Mutations in a minibinder against oyster cytochrome b-c1 complex subunit 7

The binder covered a mostly helical surface of cytochrome b-c1 complex subunit 7 from Ostreidae (oysters), where aliphatic and aromatic side chains lay among lysines and arginines. Nothing was measured in a laboratory: all structures and outcomes were computed predictions.

Target sequence: MAKAVANRSLSYKIKRWMYYKSYFPSLGLWRDDMLRETPFLKEALKRCPREDLEARNYRIARATVLFNNRIQLPEDQWTKLDEDRLYLTPIMKQIQKEVKEREEYEKSK

Starting binder sequence: MSEEMYKKLKKLAEKIVYRLRKVEKIEGGDSDETAKDFIKYIEALTKDLSKDEFVQFFNYFFDAHDN

Structure prediction before any mutation:
Amino acid sequence: MAKAVANRSLSYKIKRWMYYKSYFPSLGLWRDDMLRETPFLKEALKRCPREDLEARNYRIARATVLFNNRIQLPEDQWTKLDEDRLYLTPIMKQIQKEVKEREEYEKSK
Amino acid sequence: MSEEMYKKLKKLAEKIVYRLRKVEKIEGGDSDETAKDFIKYIEALTKDLSKDEFVQFFNYFFDAHDN
């Protein structure tokens, strides 16, 4: 384990700075809460485990209230880089793979 | 946001990740001073992005770095 933050890799330092430069952690949002609204995202949400979907709905509802009132969470409640789990990205990648496979099949018929 | 802008943000993120990996391999590349200089580099390239554009750039950056 690294002894101090200052001894972390360059990659870690840049990712940490990038993450907290974004305003979404102060609203309690995760990275995958911020994904581009596409048909792939809509399909991914249909496949999303109920547990993850319910947690997402809570985070978005809370963030909406905070944003509308121009408030941030206390800093100890901000989303942490190490605690942010990508819960939609893998599903979206699988959907994109399925679409490419289908298109290639249709071209070869 | 236009499909052209999405493509620009993705290419920008990939360019920055490529350079990050190169700098990280240099002796002393994990120093706080190197990080400070790299942050200035990123800031210069992203200073004109709107908040929404920055979030999309952010997503591409992390996807490119993690994959």

The 67-residue binder had three helices. The end of the first lay against target Leu10 and Ser11, the second ran along target Lys13, Ile14 and Trp17, and the third crossed target Lys15, Met18, Tyr23 and Arg31. Each mutant was made from the running best, initially the starting design, and compared with it. Mutations were carried forward only where stated.

In the model, E24W with I42V rendered the binder less sticky toward the target. Binder Glu24, in the first helix, had hydrogen-bonded to target Ser9 and Ser11, whereas tryptophan only rested against Ser9 and Leu10. Binder Asp30 also lost its backbone hydrogen bond to target Lys13. In the second helix, the smaller Val42 still touched target Trp17 and Met18. Either lost polar contacts or thinner packing could have been responsible.

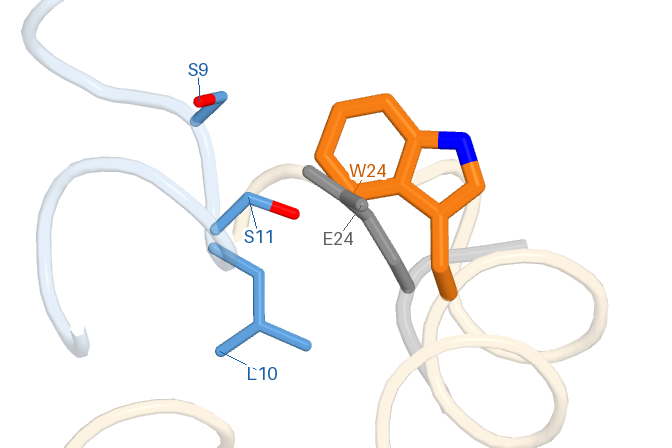
E24W beside target Ser9, Leu10 and Ser11, with the old side chain in gray, the new one in orange and target residues in blue. In every panel, a dashed line is a polar contact in that particular model; a bond that most other predictions lack is treated as absent in the text.

K15D with E24I amounted to a neutral change in predicted binding. Binder position 15, in the first helix, had no stable target contact with either charge. Ile24 kept only the packing against target Leu10, whose backbone gained a hydrogen bond to that of binder Gly29, while some nearby packing fell away. The glutamate's hydrogen bonds thus appeared replaceable.

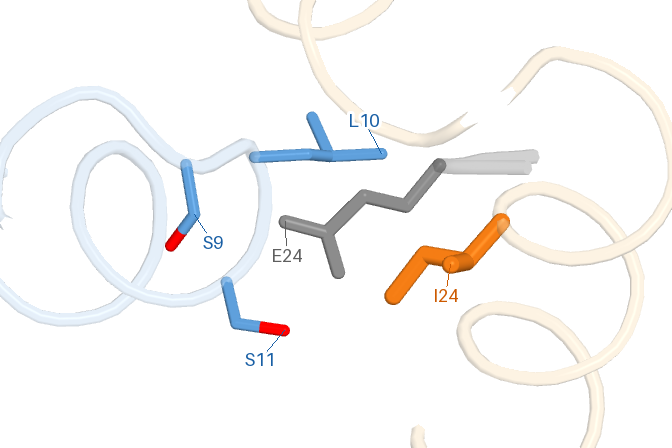
E24I with target Ser9, Leu10 and Ser11.

Introducing E43Y and D66L was predicted to lower binding. In the binder's second helix, position 43 shifted from target Trp17 to Lys21. In the third, Asp66 had formed salt bridges with target Lys15 and Arg31, and leucine found no lasting partner. Removing an acid from this basic patch was a plausible cause, although the mutations were not tested separately.

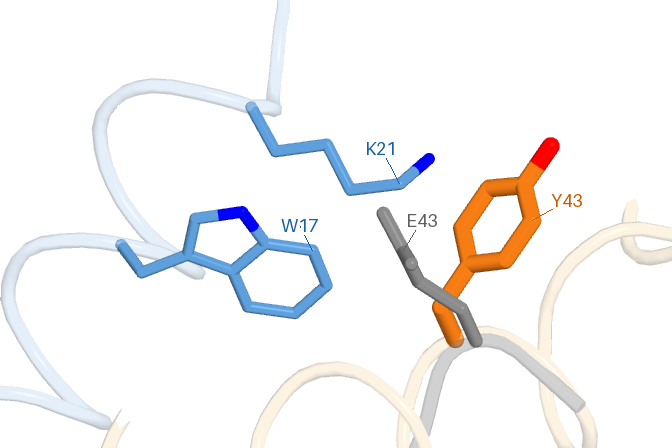
E43Y with target Trp17 and Lys21.

As modelled, E24V with A35Y left the binder about as sticky as before. Binder Val24 touched target Asn7 and Leu10 but gave up the hydrogen bonds to the serines. In the second helix, Tyr35 reached target Leu10 and Ile14 as well as Lys13, the alanine's partner, while binder Val23 and Asp30 lost contacts. The gains and losses may have cancelled.

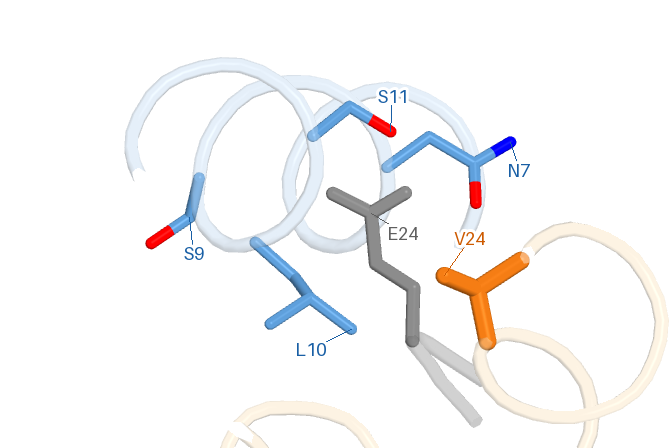
E24V with target Asn7, Ser9, Leu10 and Ser11.

For E24Q with L45K, the predicted result was neutral. Binder Gln24, similar in shape to glutamate but uncharged, still lay against target Leu10 and hydrogen-bonded to Ser11, suggesting that the charge mattered little. Position 45, in the binder's second helix, did not engage the target as leucine or lysine.

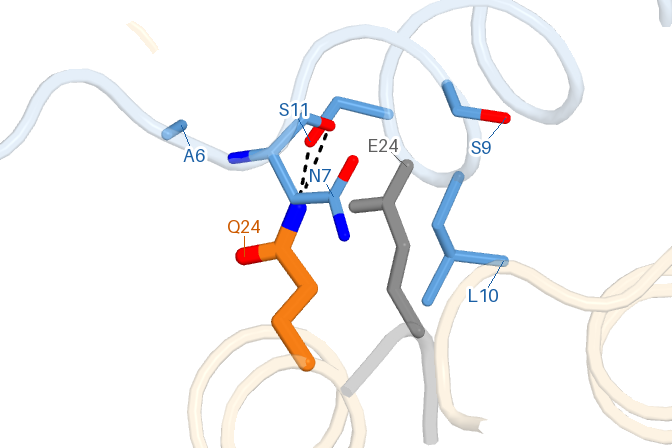
E24Q with target Ala6, Asn7, Ser9, Leu10 and Ser11.

Introducing I39K and F58W left predicted binding intact. Lys39, in the binder's second helix, preserved the packing against target Ile14 and Trp17, presumably through its hydrocarbon stem. Trp58, in the third, kept the phenylalanine's contacts with target Met18, Tyr19, Phe24 and Arg31 and added a hydrogen bond to the Met18 backbone. The site seemed to accept a larger aromatic ring, but the new polar contacts, including a salt bridge from binder Glu43 to target Lys21, came with losses elsewhere and no net benefit.

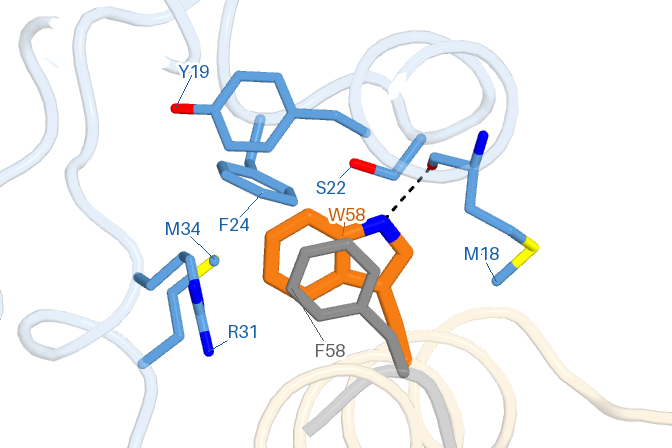
F58W with target Met18, Tyr19, Ser22, Phe24, Arg31 and Met34.

In the prediction, Y6W with E24Y made the binder far less sticky. These first-helix positions had met separate areas, Tyr6 at target Arg36 and Glu24 at target Ser9 to Ser11. The mutant could not be placed reliably on the target, so no new contacts were available to explain the drop. Both aromatic replacements of binder Glu24 had now accompanied a decline, hinting that bulk there was unwelcome.

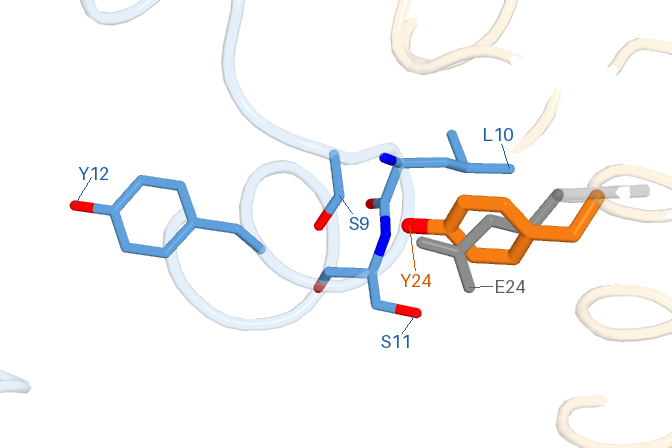
E24Y, overlaid on the earlier design's pose, with target Ser9, Leu10, Ser11 and Tyr12.

F61P with H65D was a large setback for predicted binding. In the binder's third helix, Phe61 had covered target Ile14 and Met18, while His65 had hydrogen-bonded to target Ser11 and lain against Lys15. The mutant's position was uncertain. Proline probably disturbed the helix besides removing a hydrophobic ring, though the aspartate may also have contributed.

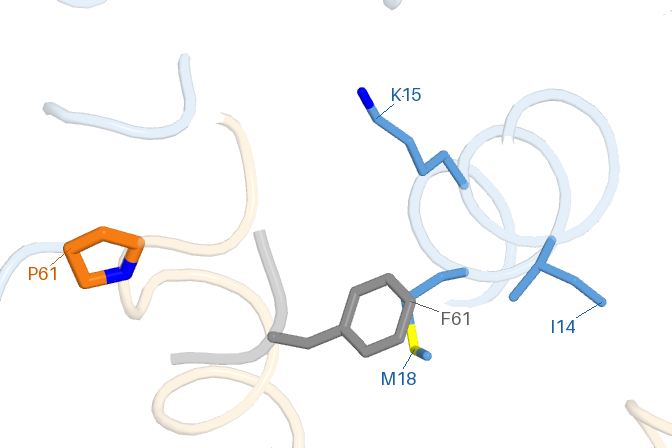
F61P, overlaid on the earlier design's pose, with target Ile14, Lys15 and Met18.

Introducing A35S and F62W raised predicted binding greatly, and both mutations were carried into the new running best. Binder Ser35 touched target Lys13 as alanine had. In the third helix, Trp62 kept the phenylalanine's contacts with target Lys15, Arg31 and Leu81, though not Met18. Elsewhere, binder Lys51 reached target Phe67, and binder Glu24 lost its hydrogen bonds to target Ser11. The broader indole ring may have stacked better against the lysine and arginine, but the contacts did not explain so large a gain or assign it to one mutation.

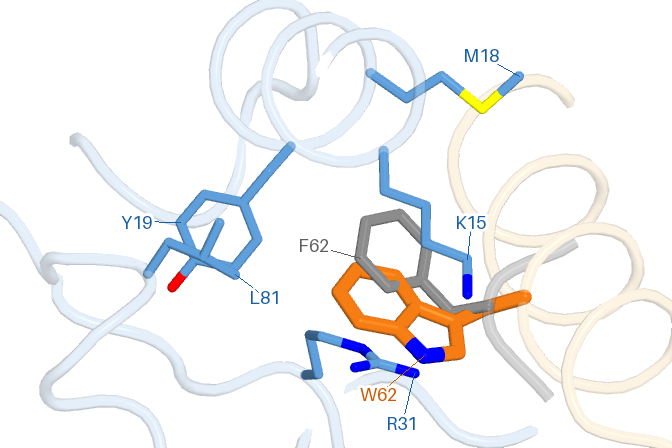
F62W with target Lys15, Met18, Tyr19, Arg31 and Leu81.

In the model, E3K with F57D rendered the binder far less sticky, and no dependable arrangement of the complex emerged. Glu3, in the binder's first helix, had formed a salt bridge with target Arg36, which lysine would be expected to repel. Phe57, in the third, had rested on target Met18, a poor partner for a charged aspartate. Either mismatch could have contributed.

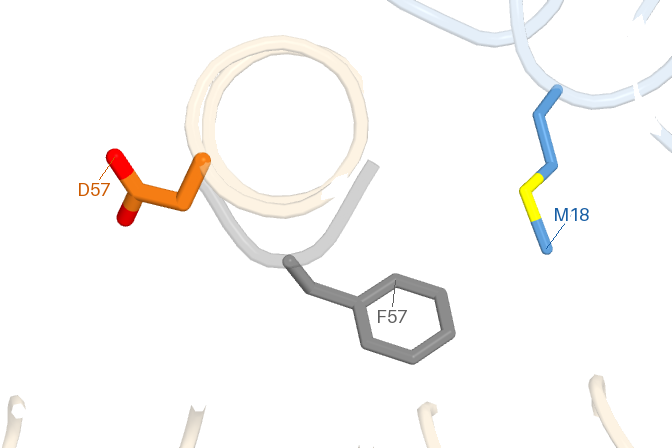
F57D, overlaid on the earlier design's pose, with target Met18.

For I42N with F58E, the prediction was a severe setback. Binder Ile42 had packed against target Trp17 and Met18, and binder Phe58 against target Met18, Tyr19, Phe24 and Arg31. Although the mutant gave no trustworthy complex to inspect, polar side chains would be costly to bury in this largely hydrophobic patch, even with an arginine near the new glutamate.

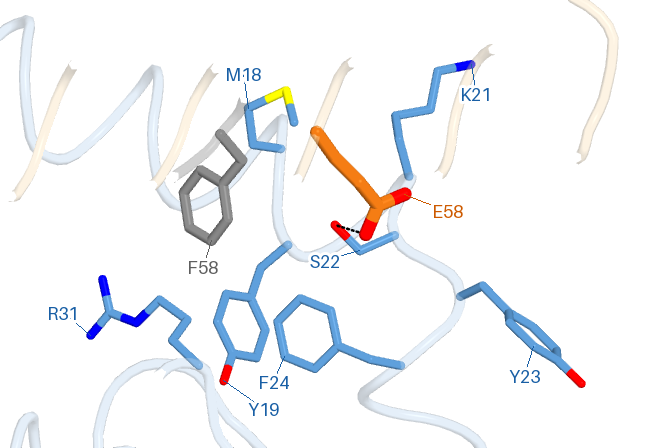
F58E with target Met18, Tyr19, Lys21, Ser22, Tyr23, Phe24 and Arg31.

Introducing Y6R and Q56M left computed binding about the same. Binder Arg6 lost the tyrosine's contact with target Arg36, and the salt bridge from binder Glu3 went too. In the third helix, Met56 could not keep the glutamine's hydrogen bond to the backbone of target Met34, while binder Asn59 gained one to target Arg31. The Arg36 contacts seemed dispensable, which pointed to F57D as the likelier problem in the earlier pairing with E3K.

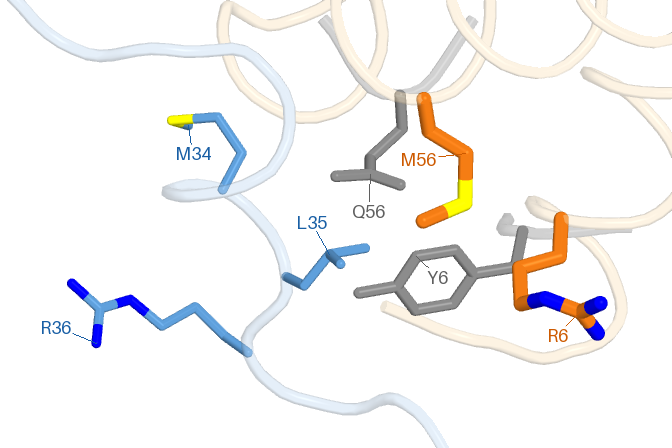
Q56M and Y6R with target Met34, Leu35 and Arg36.

As modelled, L20Y with W62F made the binder much less sticky. Tyr20, in the first helix, added target Ile14 to the leucine's contacts with Leu10 and Ser11, but binder Val23 and Glu24 stopped packing against Leu10, perhaps through crowding. Returning binder position 62 to phenylalanine kept target Lys15 and Arg31 and lost Leu81. This was consistent with a valuable tryptophan, although L20Y prevented a clean test.

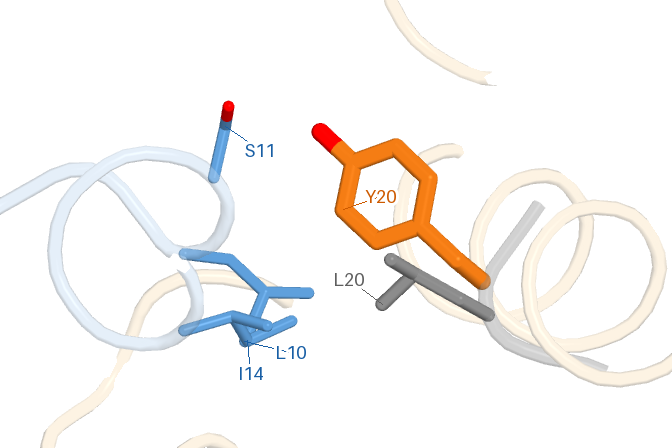
L20Y with target Leu10, Ser11 and Ile14.

D30S with I42Q amounted to a large predicted setback. Ser30, in the loop after the binder's first helix, kept the backbone hydrogen bond to target Lys13 and also touched Ser9. Binder Gln42 still met target Trp17 and Met18, while binder Asp52 lost a hydrogen bond to target Tyr23 and binder Glu24 gained others. These mixed changes explained little, but a polar amide against hydrophobic side chains was a likely penalty, in line with the I42N mutant.

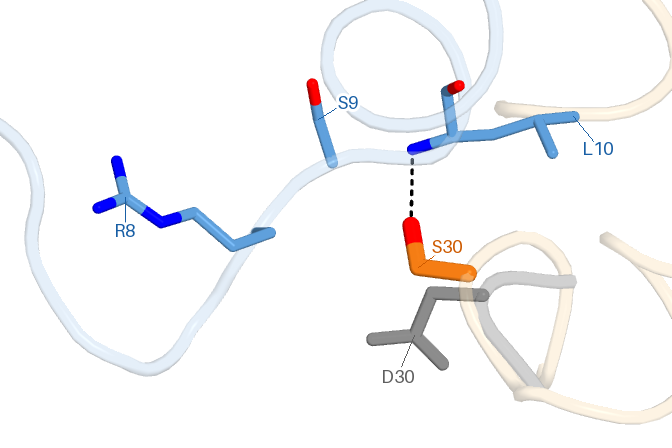
D30S with target Arg8, Ser9 and Leu10.

Introducing Y6Q and K51I was predicted to lower binding. The contacts with target Arg36 disappeared, as they had without harm in the Y6R mutant, so suspicion fell on position 51, early in the binder's third helix. Isoleucine there still touched target Tyr23 but no longer Phe67, and binder Asp52 and Val55 both lost hold of Tyr23. The shorter, branched side chain may have unsettled this end of the interface.

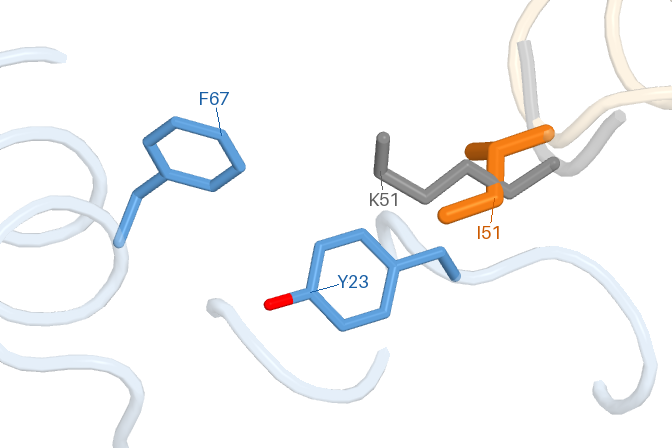
K51I with target Tyr23 and Phe67.

In the prediction, K36E with N59L rendered the binder stickier, and both mutations joined the running best. In the third helix, Asn59 had only grazed target Arg31, Met34 and Leu35, whereas the similarly sized but nonpolar leucine packed against them. Binder Asp63 and Asn67 also regained polar contacts with target Lys93. The leucine offered the more direct explanation, since position 36, in the second helix, had no persistent contact before or after. Its charge reversal might nevertheless have helped at a distance against this basic surface.

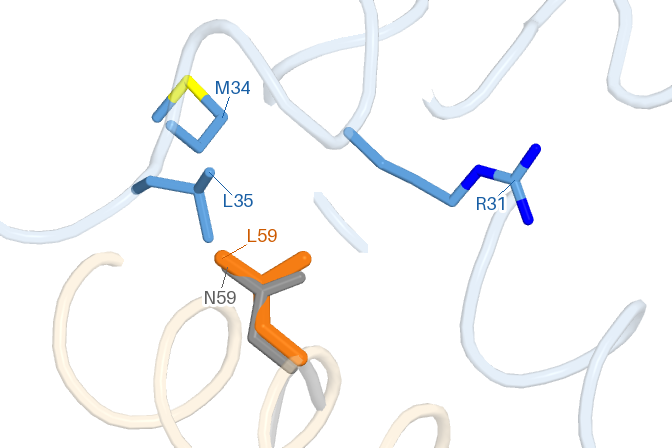
N59L with target Arg31, Met34 and Leu35.

For S31L with I39L, the computed result was a neutral change. In the binder's loop, Ser31 had scarcely reached target Lys13, and leucine settled against both Leu10 and Lys13. Binder Leu39 kept the isoleucine's contacts with target Ile14 and Trp17. Nearby losses, including the backbone hydrogen bond from binder Asp30 to target Lys13, may have offset the added packing.

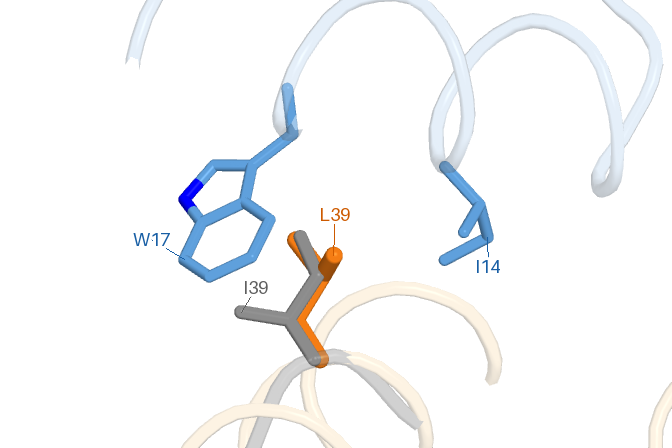
I39L with target Ile14 and Trp17.

The best design overall carried A35S, K36E, N59L and F62W. It was predicted to bind far better than the starting design, and its interface was modelled with confidence.

Final binder sequence: MSEEMYKKLKKLAEKIVYRLRKVEKIEGGDSDETSEDFIKYIEALTKDLSKDEFVQFFLYFWDAHDN

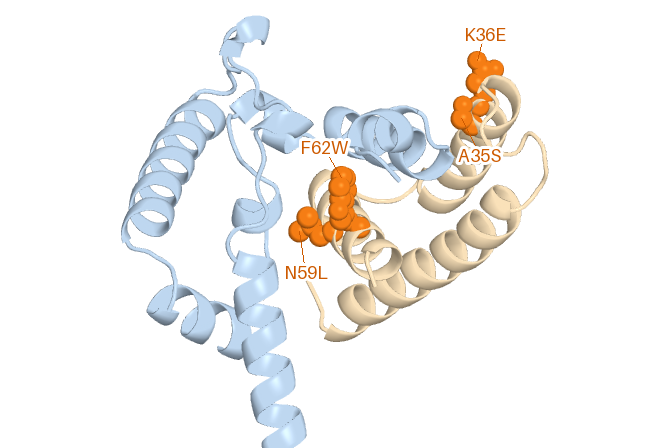
The whole final complex, with the target in pale blue, the binder in pale orange and the side chains that differ from the start as orange spheres.

Because mutations came in pairs, the preferences at single positions remained inferences. The predictions favored a hydrophobic center, with binder Ile42, Phe57, Phe61 and an aromatic residue at 58 gathered around target Met18 and its neighbors. Beside it, they favored binder Trp62 against target Lys15, Arg31 and Leu81, and binder Leu59 against target Arg31, Met34 and Leu35, which arrived together with Ser35 and Glu36, respectively. Toward the edges, they supported keeping binder Leu20 at target Leu10, binder Lys51 at target Tyr23, and an acid at binder position 66 facing target Lys15.

Binder position 39 tolerated leucine or lysine, and position 24 tolerated glutamine, valine or isoleucine, while the contacts with target Arg36 appeared optional. The predictions argued against smaller or polar side chains in the hydrophobic center, proline in the third helix, and bulky aromatic rings at binder positions 20 and 24.